# Side-chain replacements in a minibinder against a Streptomyces DUF6968 protein

The target is a DUF6968 domain-containing protein from Streptomyces, or possibly one domain of it.

Target sequence: MTPAAHPLGTLIADRRLEAVPRAGEGAPFPLALELGAPYPDPDPSGDWICPCRIDGLDGSEVHEVHGIDGIQALTLAADLLRRLLAQEAEERGLTFTWLGEPGLHAADVLH

Starting binder sequence: MTTYVFKVEYEGKKQYLVIVGKNIKSPKEAYEKAIKIIENLVGKKLKSEEVKDPSSKYYDLLLYDEDDDDYYYLSLIEVYN

Co-folded model of the target and the binder:
């Protein structure tokens, strides 16, 4: 038995990018950074959960970010996406194109 | 307040869980919450077994149900304030 796919829910923000490998290491490909609406954790802890994902990176798994309120969950979710993008970029030698500007690094496209 | 970033691997897929809380004072407590989250997602209780990785600062857990073929690999990959 596998777990049920975690839904992203209502999309509240996204950013569309083009990931660009090093010359000779593949064609540019699209990515979408996606944030879902934070919602209260059904667990009585009082926490909030912000779902998020990066569409176009080896699957579309939705990540689950907990915070003590919705603002914190949202902030941490955006931070998670930045960290994951930076990790992938370092591992694969990627730069990004955003708004027509090429040669961007992960820190340039989510902050 | 400390933020704990976990990676859950299953069937070749990766899902990340980020945990923070004013009542979470140690990695052990963060692992306990992460396990509960995973159990809620799969709808059943799971056994856990520590797996040592000599290249890792933190220990990993193999989560499983003895009656199923499903295994979930839980890693704590980052801790920050």
């Amino acid at each position: 038995m596998t777990p049920a796919a975690h839904p992203l829910g209502t999309l509240i923000a996204d950013r569309r990018l083009e990931a660009v490998p090093r010359a000779g290491e593949g064609a540019p490909f699209p990515l979408a950074l996606e944030l879902g609406a934070p919602y209260p954790d059904p667990d009585p802890s009082g926490d909030w959960i912000c779902p998020c994902r990066i569409d176009g990176l080896d699957g579309s798994e939705v990540h689950e970010v907990h915070g003590i309120d919705g603002i914190q969950a949202l902030t941490l979710a955006a931070d998670l996406l930045r960290r994951l993008l930076a990790q992938e970029a370092e591992e694969r030698g990627l730069t990004f194109t955003w708004l027509g500007e090429p040669g961007l690094h992960a820190a340039d496209v989510l902050h | 307040m400390t933020t704990y970033v976990f990676k859950v691997e299953y069937e070749g897929k990766k899902q990340y869980l980020v945990i923070v809380g004013k009542n979470i004072k140690s990695p052990k407590e963060a692992y306990e919450k992460a396990i509960k989250i995973i159990e809620n997602l799969v709808g059943k209780k799971l056994k856990s077994e520590e797996v040592k990785d000599p290249s890792s600062k933190y220990y990993d857990l193999l989560l499983y149900d003895e009656d199923d073929d499903d295994y979930y690999y839980l890693s704590l990959i980052e801790v920050y304030n």

All structures and outcomes here are computed predictions, and none comes from an experiment.

## Trial 1: E11V + K13R

E11V + K13R ranks far lower than the starting binder, which remains the parent sequence, the best design so far. Binder loop position 11 makes no lasting target contact as either residue. On strand 2, R13 keeps lysine's contact with target E61 and adds a salt bridge, while binder V20 loses target G67. These contacts do not explain so large a drop.

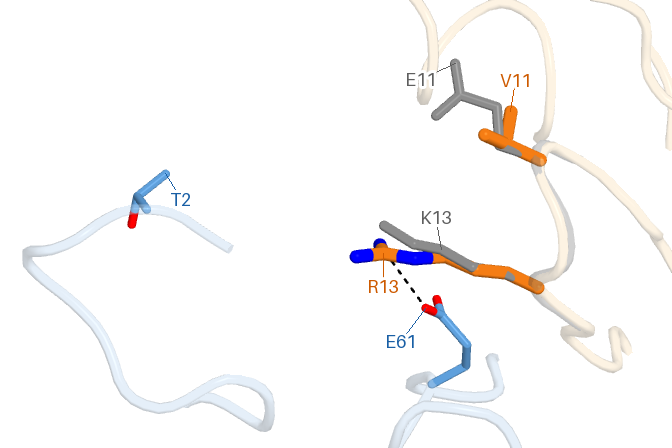
K13R and E11V with target T2 and E61, showing old side chains in gray, new ones in orange and target residues in blue. These views use one predicted model apiece and draw its polar contacts as dashes; the description keeps to bonds found in a majority of the models.

## Trial 2: V18F

V18F is predicted to weaken binding greatly. In the parent sequence, V18 on strand 2 forms backbone hydrogen bonds with target E64 and H66, and its side chain rests against target V65 and L80. The variant cannot be placed reliably, perhaps because a phenyl ring is too bulky here.

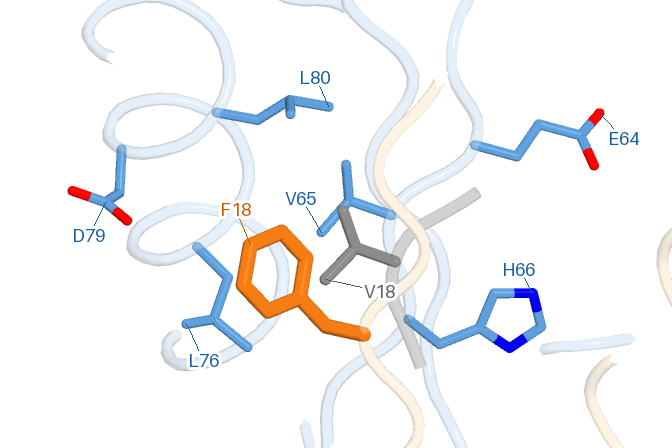
V18F with target E64, V65, H66, L76, D79 and L80.

## Trial 3: Y10V + V42M

Y10V + V42M comes out far behind in the prediction. Binder Y10 on strand 1 and V42 on helix 1 both contact target P3 in the parent sequence. Shrinking one and lengthening the other may spoil that fit, but the variant's placement is uncertain and neither replacement is isolated.

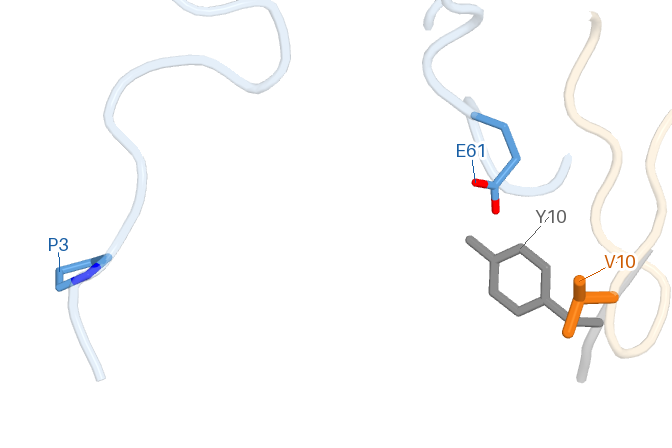
Y10V with target P3 and E61.

## Trial 4: Y16P

With Y16P, predicted affinity is much lower. Binder Y16 on strand 2 hydrogen-bonds through its backbone to target H63 and E64 and lies against target H63, L80 and L84. Proline lacks both the aromatic ring and a backbone NH, which plausibly explains why no dependable complex emerges.

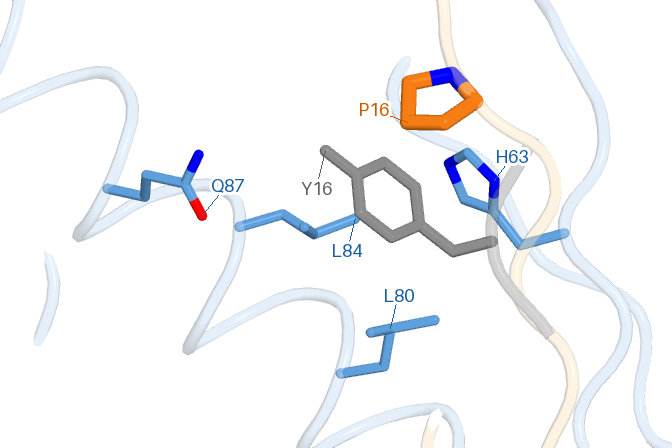
Y16P laid onto the earlier design's pose, with target H63, L80, L84 and Q87.

## Trial 5: L17F

L17F ranks about level with the parent sequence and is not kept. On strand 2, leucine only grazes target E64, whereas phenylalanine sits against it. Binder K14 also gains a salt bridge to target E88, yet the added contact brings no evident benefit.

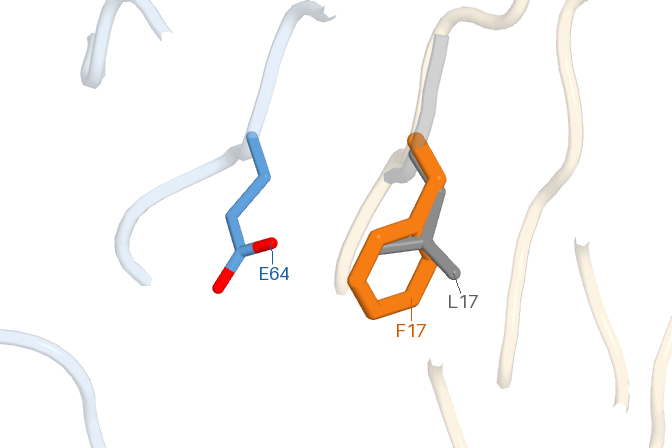
L17F with target E64.

## Trial 6: K13H

K13H leaves predicted affinity essentially unchanged and is not adopted. Histidine retains the contact with target E61 and adds a hydrogen bond to it, suggesting that binder position 13 does not require lysine's positive charge.

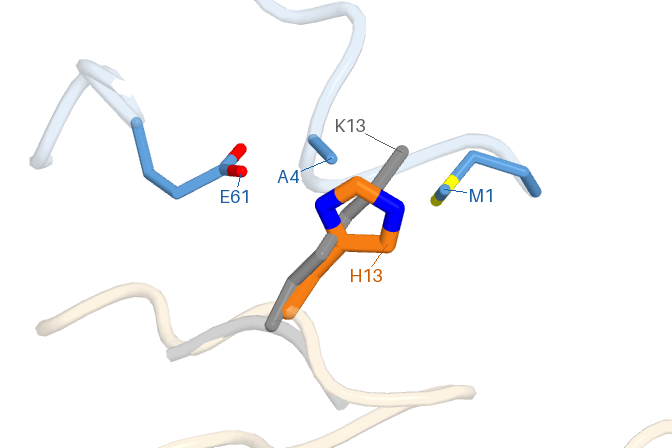
K13H with target M1, A4 and E61.

## Trial 7: V18M + I37N

The modelled interface deteriorates with V18M + I37N. Binder M18 preserves valine's contacts and also reaches target L76. On helix 1, N37 stays against target H66 and adds hydrogen bonds to it and target E64, while binder V20 loses target G67. The contacts give no clear cause, and either replacement could be responsible.

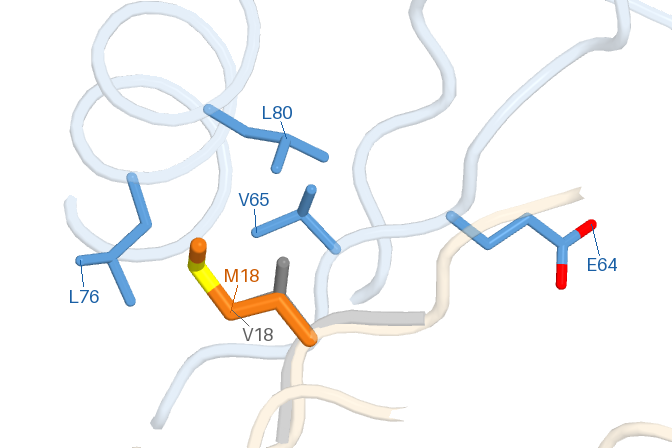
V18M with target E64, V65, L76 and L80.

## Trial 8: N40R

N40R is predicted to strengthen binding and becomes the parent sequence. Binder N40 on helix 1 has no persistent target contact, but arginine lies against target P42 and forms a salt bridge with target E64. A long, positive side chain appears to suit this acidic surface, even though binder V20 loses target L76.

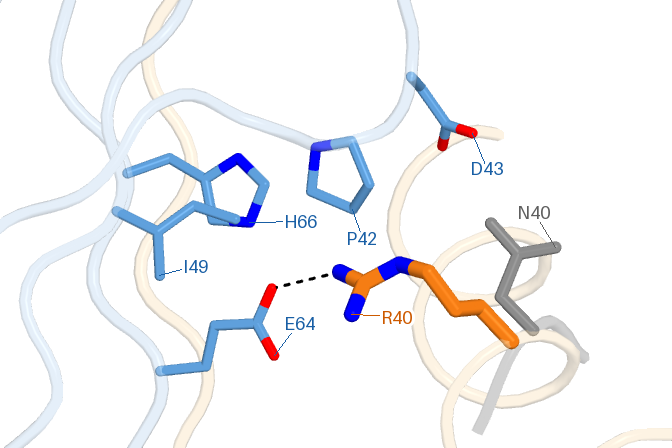
N40R with target P42, D43, I49, E64 and H66.

## Trial 9: Y16H + K33E

Y16H + K33E ranks far below the parent sequence and yields no trustworthy placement. Histidine offers target L80 and L84 a smaller, more polar ring. On helix 1, glutamate puts a negative charge where binder K33 pairs with target D47. Either change could contribute.

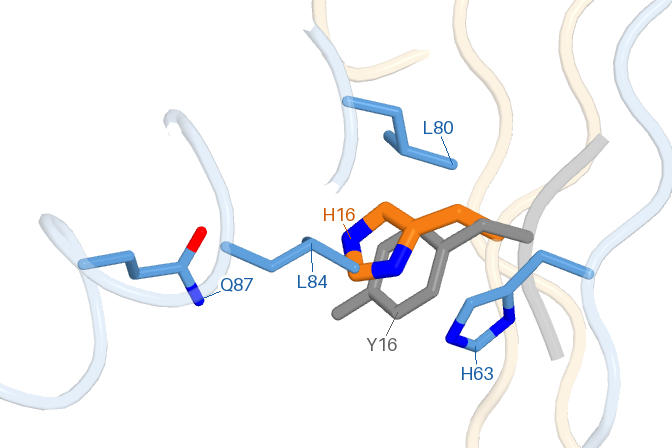
Y16H laid onto the earlier design's pose, with target H63, L80, L84 and Q87.

## Trial 10: V79I

V79I makes no appreciable difference to the prediction, so valine stays. Neither residue at this position on binder strand 5 engages the target consistently.

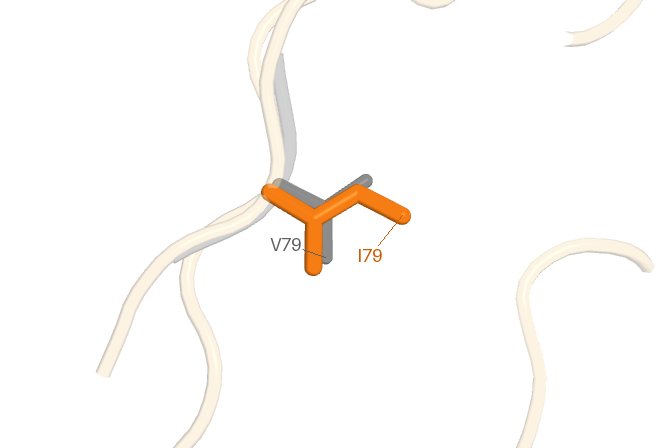
V79I, with no target residue near enough to be drawn.

## Trial 11: Y10Q + K33N

For Y10Q + K33N, predicted affinity falls sharply. Binder Y10, which touches target T2 in the parent sequence, and K33, which pairs with target D47, give way to amides with no steady partners. The binder shifts, and its R40, L41 and V42 lose target P42, H6 and P3, respectively. The original residues may help position the binder, but their roles cannot be separated.

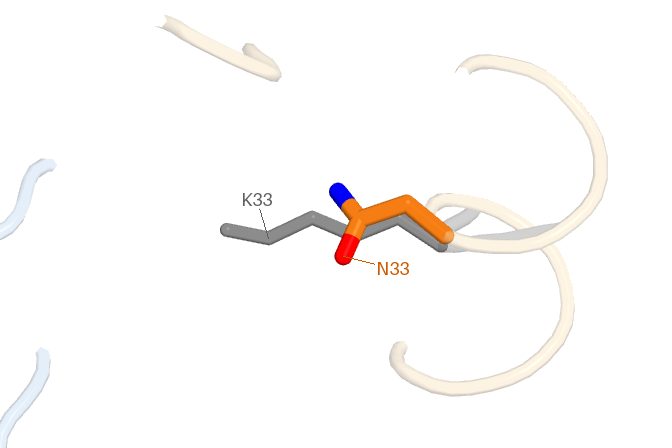
K33N, with the old binder laid onto the new pose and no target residue within drawing range.

## Trial 12: Y16R + E78L

Y16R + E78L is predicted to weaken binding severely, and its arrangement on the target is unresolved. Arginine brings a charge to the site beside target L80 and L84, while leucine on strand 5 cannot form binder E78's salt bridge with target R83. Each replacement of Y16 accompanies a large drop, suggesting that tyrosine matters, although only proline is tested alone.

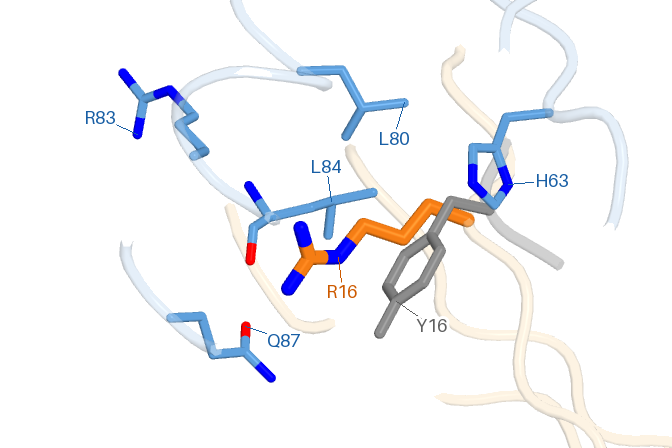
Y16R laid onto the earlier design's pose, with target H63, L80, R83, L84 and Q87.

## Trial 13: V18N

V18N comes out behind in the prediction. The backbone bonds to target E64 and H66 survive, as does contact with target V65, but binder positions 16 and 18 both lose target L80. Together with the phenylalanine and methionine variants, this suggests that the site prefers a compact, nonpolar side chain.

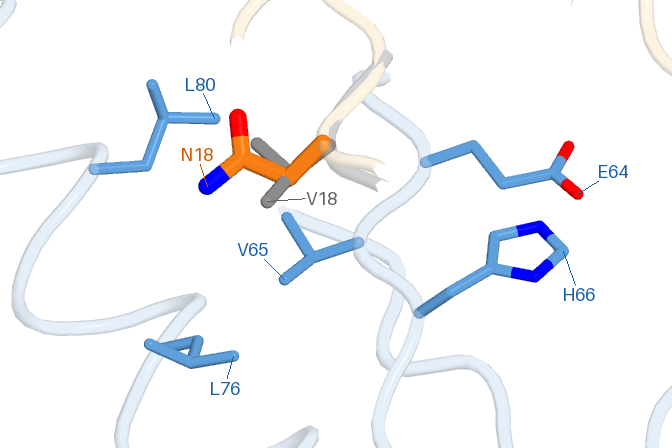
V18N with target E64, V65, H66, L76 and L80.

## Trial 14: L41N + Y80W

The modelled interface improves with L41N + Y80W, and both replacements enter the parent sequence. On helix 1, N41 trades leucine's contact with target H6 for a hydrogen bond to target E64. On strand 5, W80 gives up tyrosine's hydrogen bond to target D79 but spreads across target L76, D79, L80 and R83. Binder R40 also gains a salt bridge to target D41. The benefit could come from new polar pairing, broader helix coverage or both.

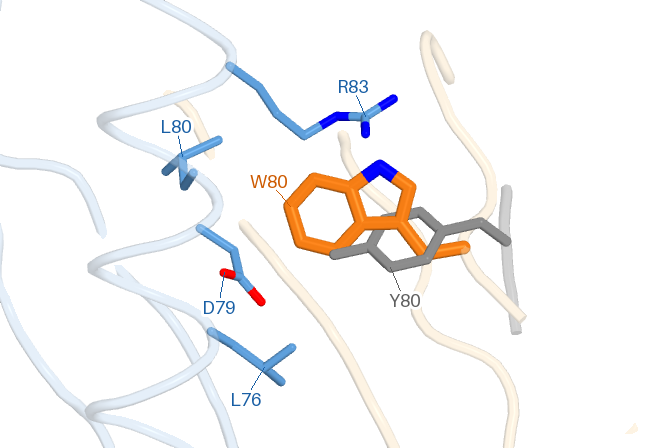
Y80W with target L76, D79, L80 and R83.

## Trial 15: E78D + W80Y

E78D + W80Y ranks about the same as the parent sequence, which is retained. The shorter D78 still pairs with target R83, and Y80 recovers its hydrogen bond to target D79 while losing target L76 and L80. This hints that N41 matters more than W80 in the previous gain, although E78D clouds the comparison.

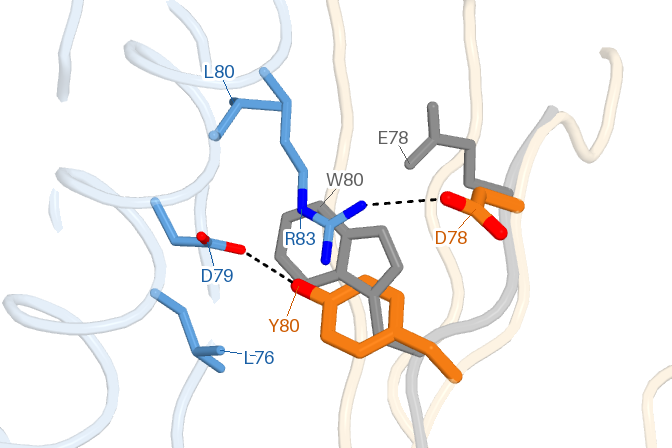
W80Y and E78D with target L76, D79, L80 and R83.

## Trial 16: V20A + I37V

V20A + I37V comes out ahead in the prediction and is carried forward. Binder V20, in a loop, touches target G67, and I37 touches target H66; their smaller successors only brush the target. Binder I19 now meets target H66, and K22 hydrogen-bonds to target G46 and D47, although binder K33 loses its bridge to D47. Less bulk may let neighbours settle closer, but similar I19 and K22 contacts appear in the lower-ranked trial 7, so they are not a full explanation.

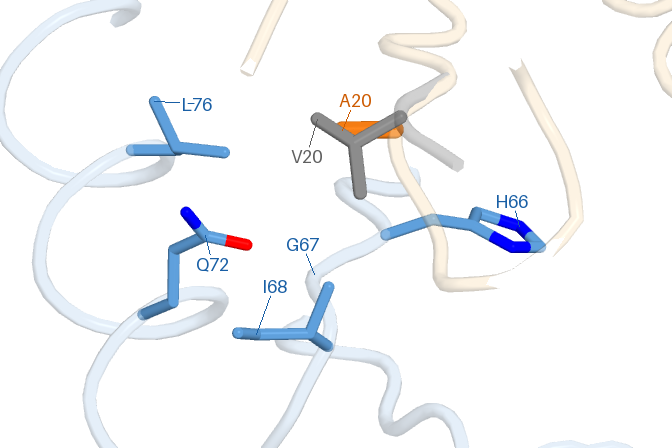
V20A with target H66, G67, I68, Q72 and L76.

## Trial 17: L17R + K22Y

L17R + K22Y ranks much lower and is discarded. Binder R17 adds a salt bridge to target E64. In the loop, however, Y22 keeps only a contact with target I68, losing lysine's hydrogen bonds to target G46, D47 and I68 and its salt bridge with D47. That loss is a plausible cause, though neither replacement is isolated.

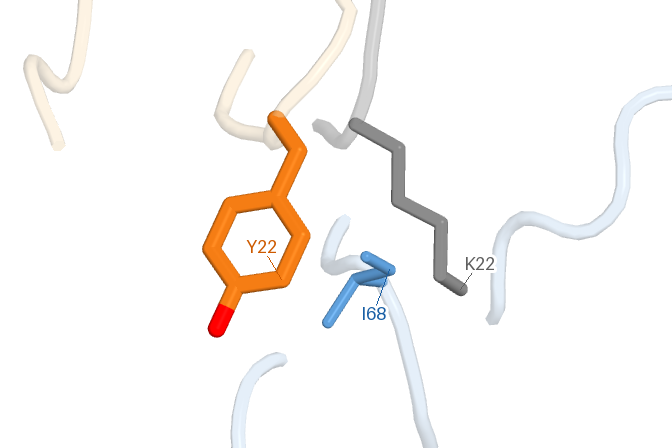
K22Y with target I68, the old binder being laid onto the new pose.

## What the predictions favor

The best design comes from trial 16 and carries V20A + I37V + N40R + L41N + Y80W. It ranks far higher than the starting binder, and its interface is predicted with confidence.

Final binder sequence: MTTYVFKVEYEGKKQYLVIAGKNIKSPKEAYEKAIKVIERNVGKKLKSEEVKDPSSKYYDLLLYDEDDDDYYYLSLIEVWN

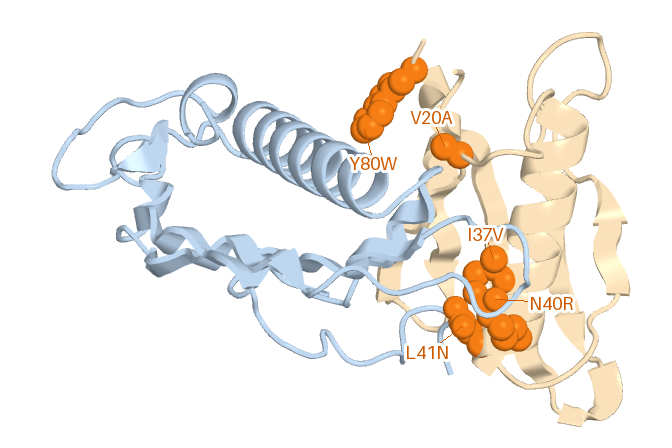
The final complex, with the target in pale blue, the binder in pale orange and side chains that differ from the start as orange spheres.

The predictions favor a binder strand paired with target E64 and H66, presenting tyrosine at position 16 and valine at 18 to the nonpolar patch around target L80. Nearby, an acidic residue at binder position 78 and tyrosine or tryptophan at 80 face target R83 and D79.

The target's acidic D41, D43, D47 and E64 are met by binder K22, K33, K36 and R40, with the clearest evidence for R40. Binder N41 adds hydrogen bonds to target H6 and E64, while Y10 and V42 sit against the target's N-terminus. Smaller side chains at binder positions 20 and 37 are favored as a pair.

The predictions argue against proline at binder position 16 and bulky or polar residues at 18. Less directly, they discourage removing the aromatic ring at 10 or the lysines at 22 and 33. An added salt bridge or hydrogen bond does not by itself ensure higher predicted affinity.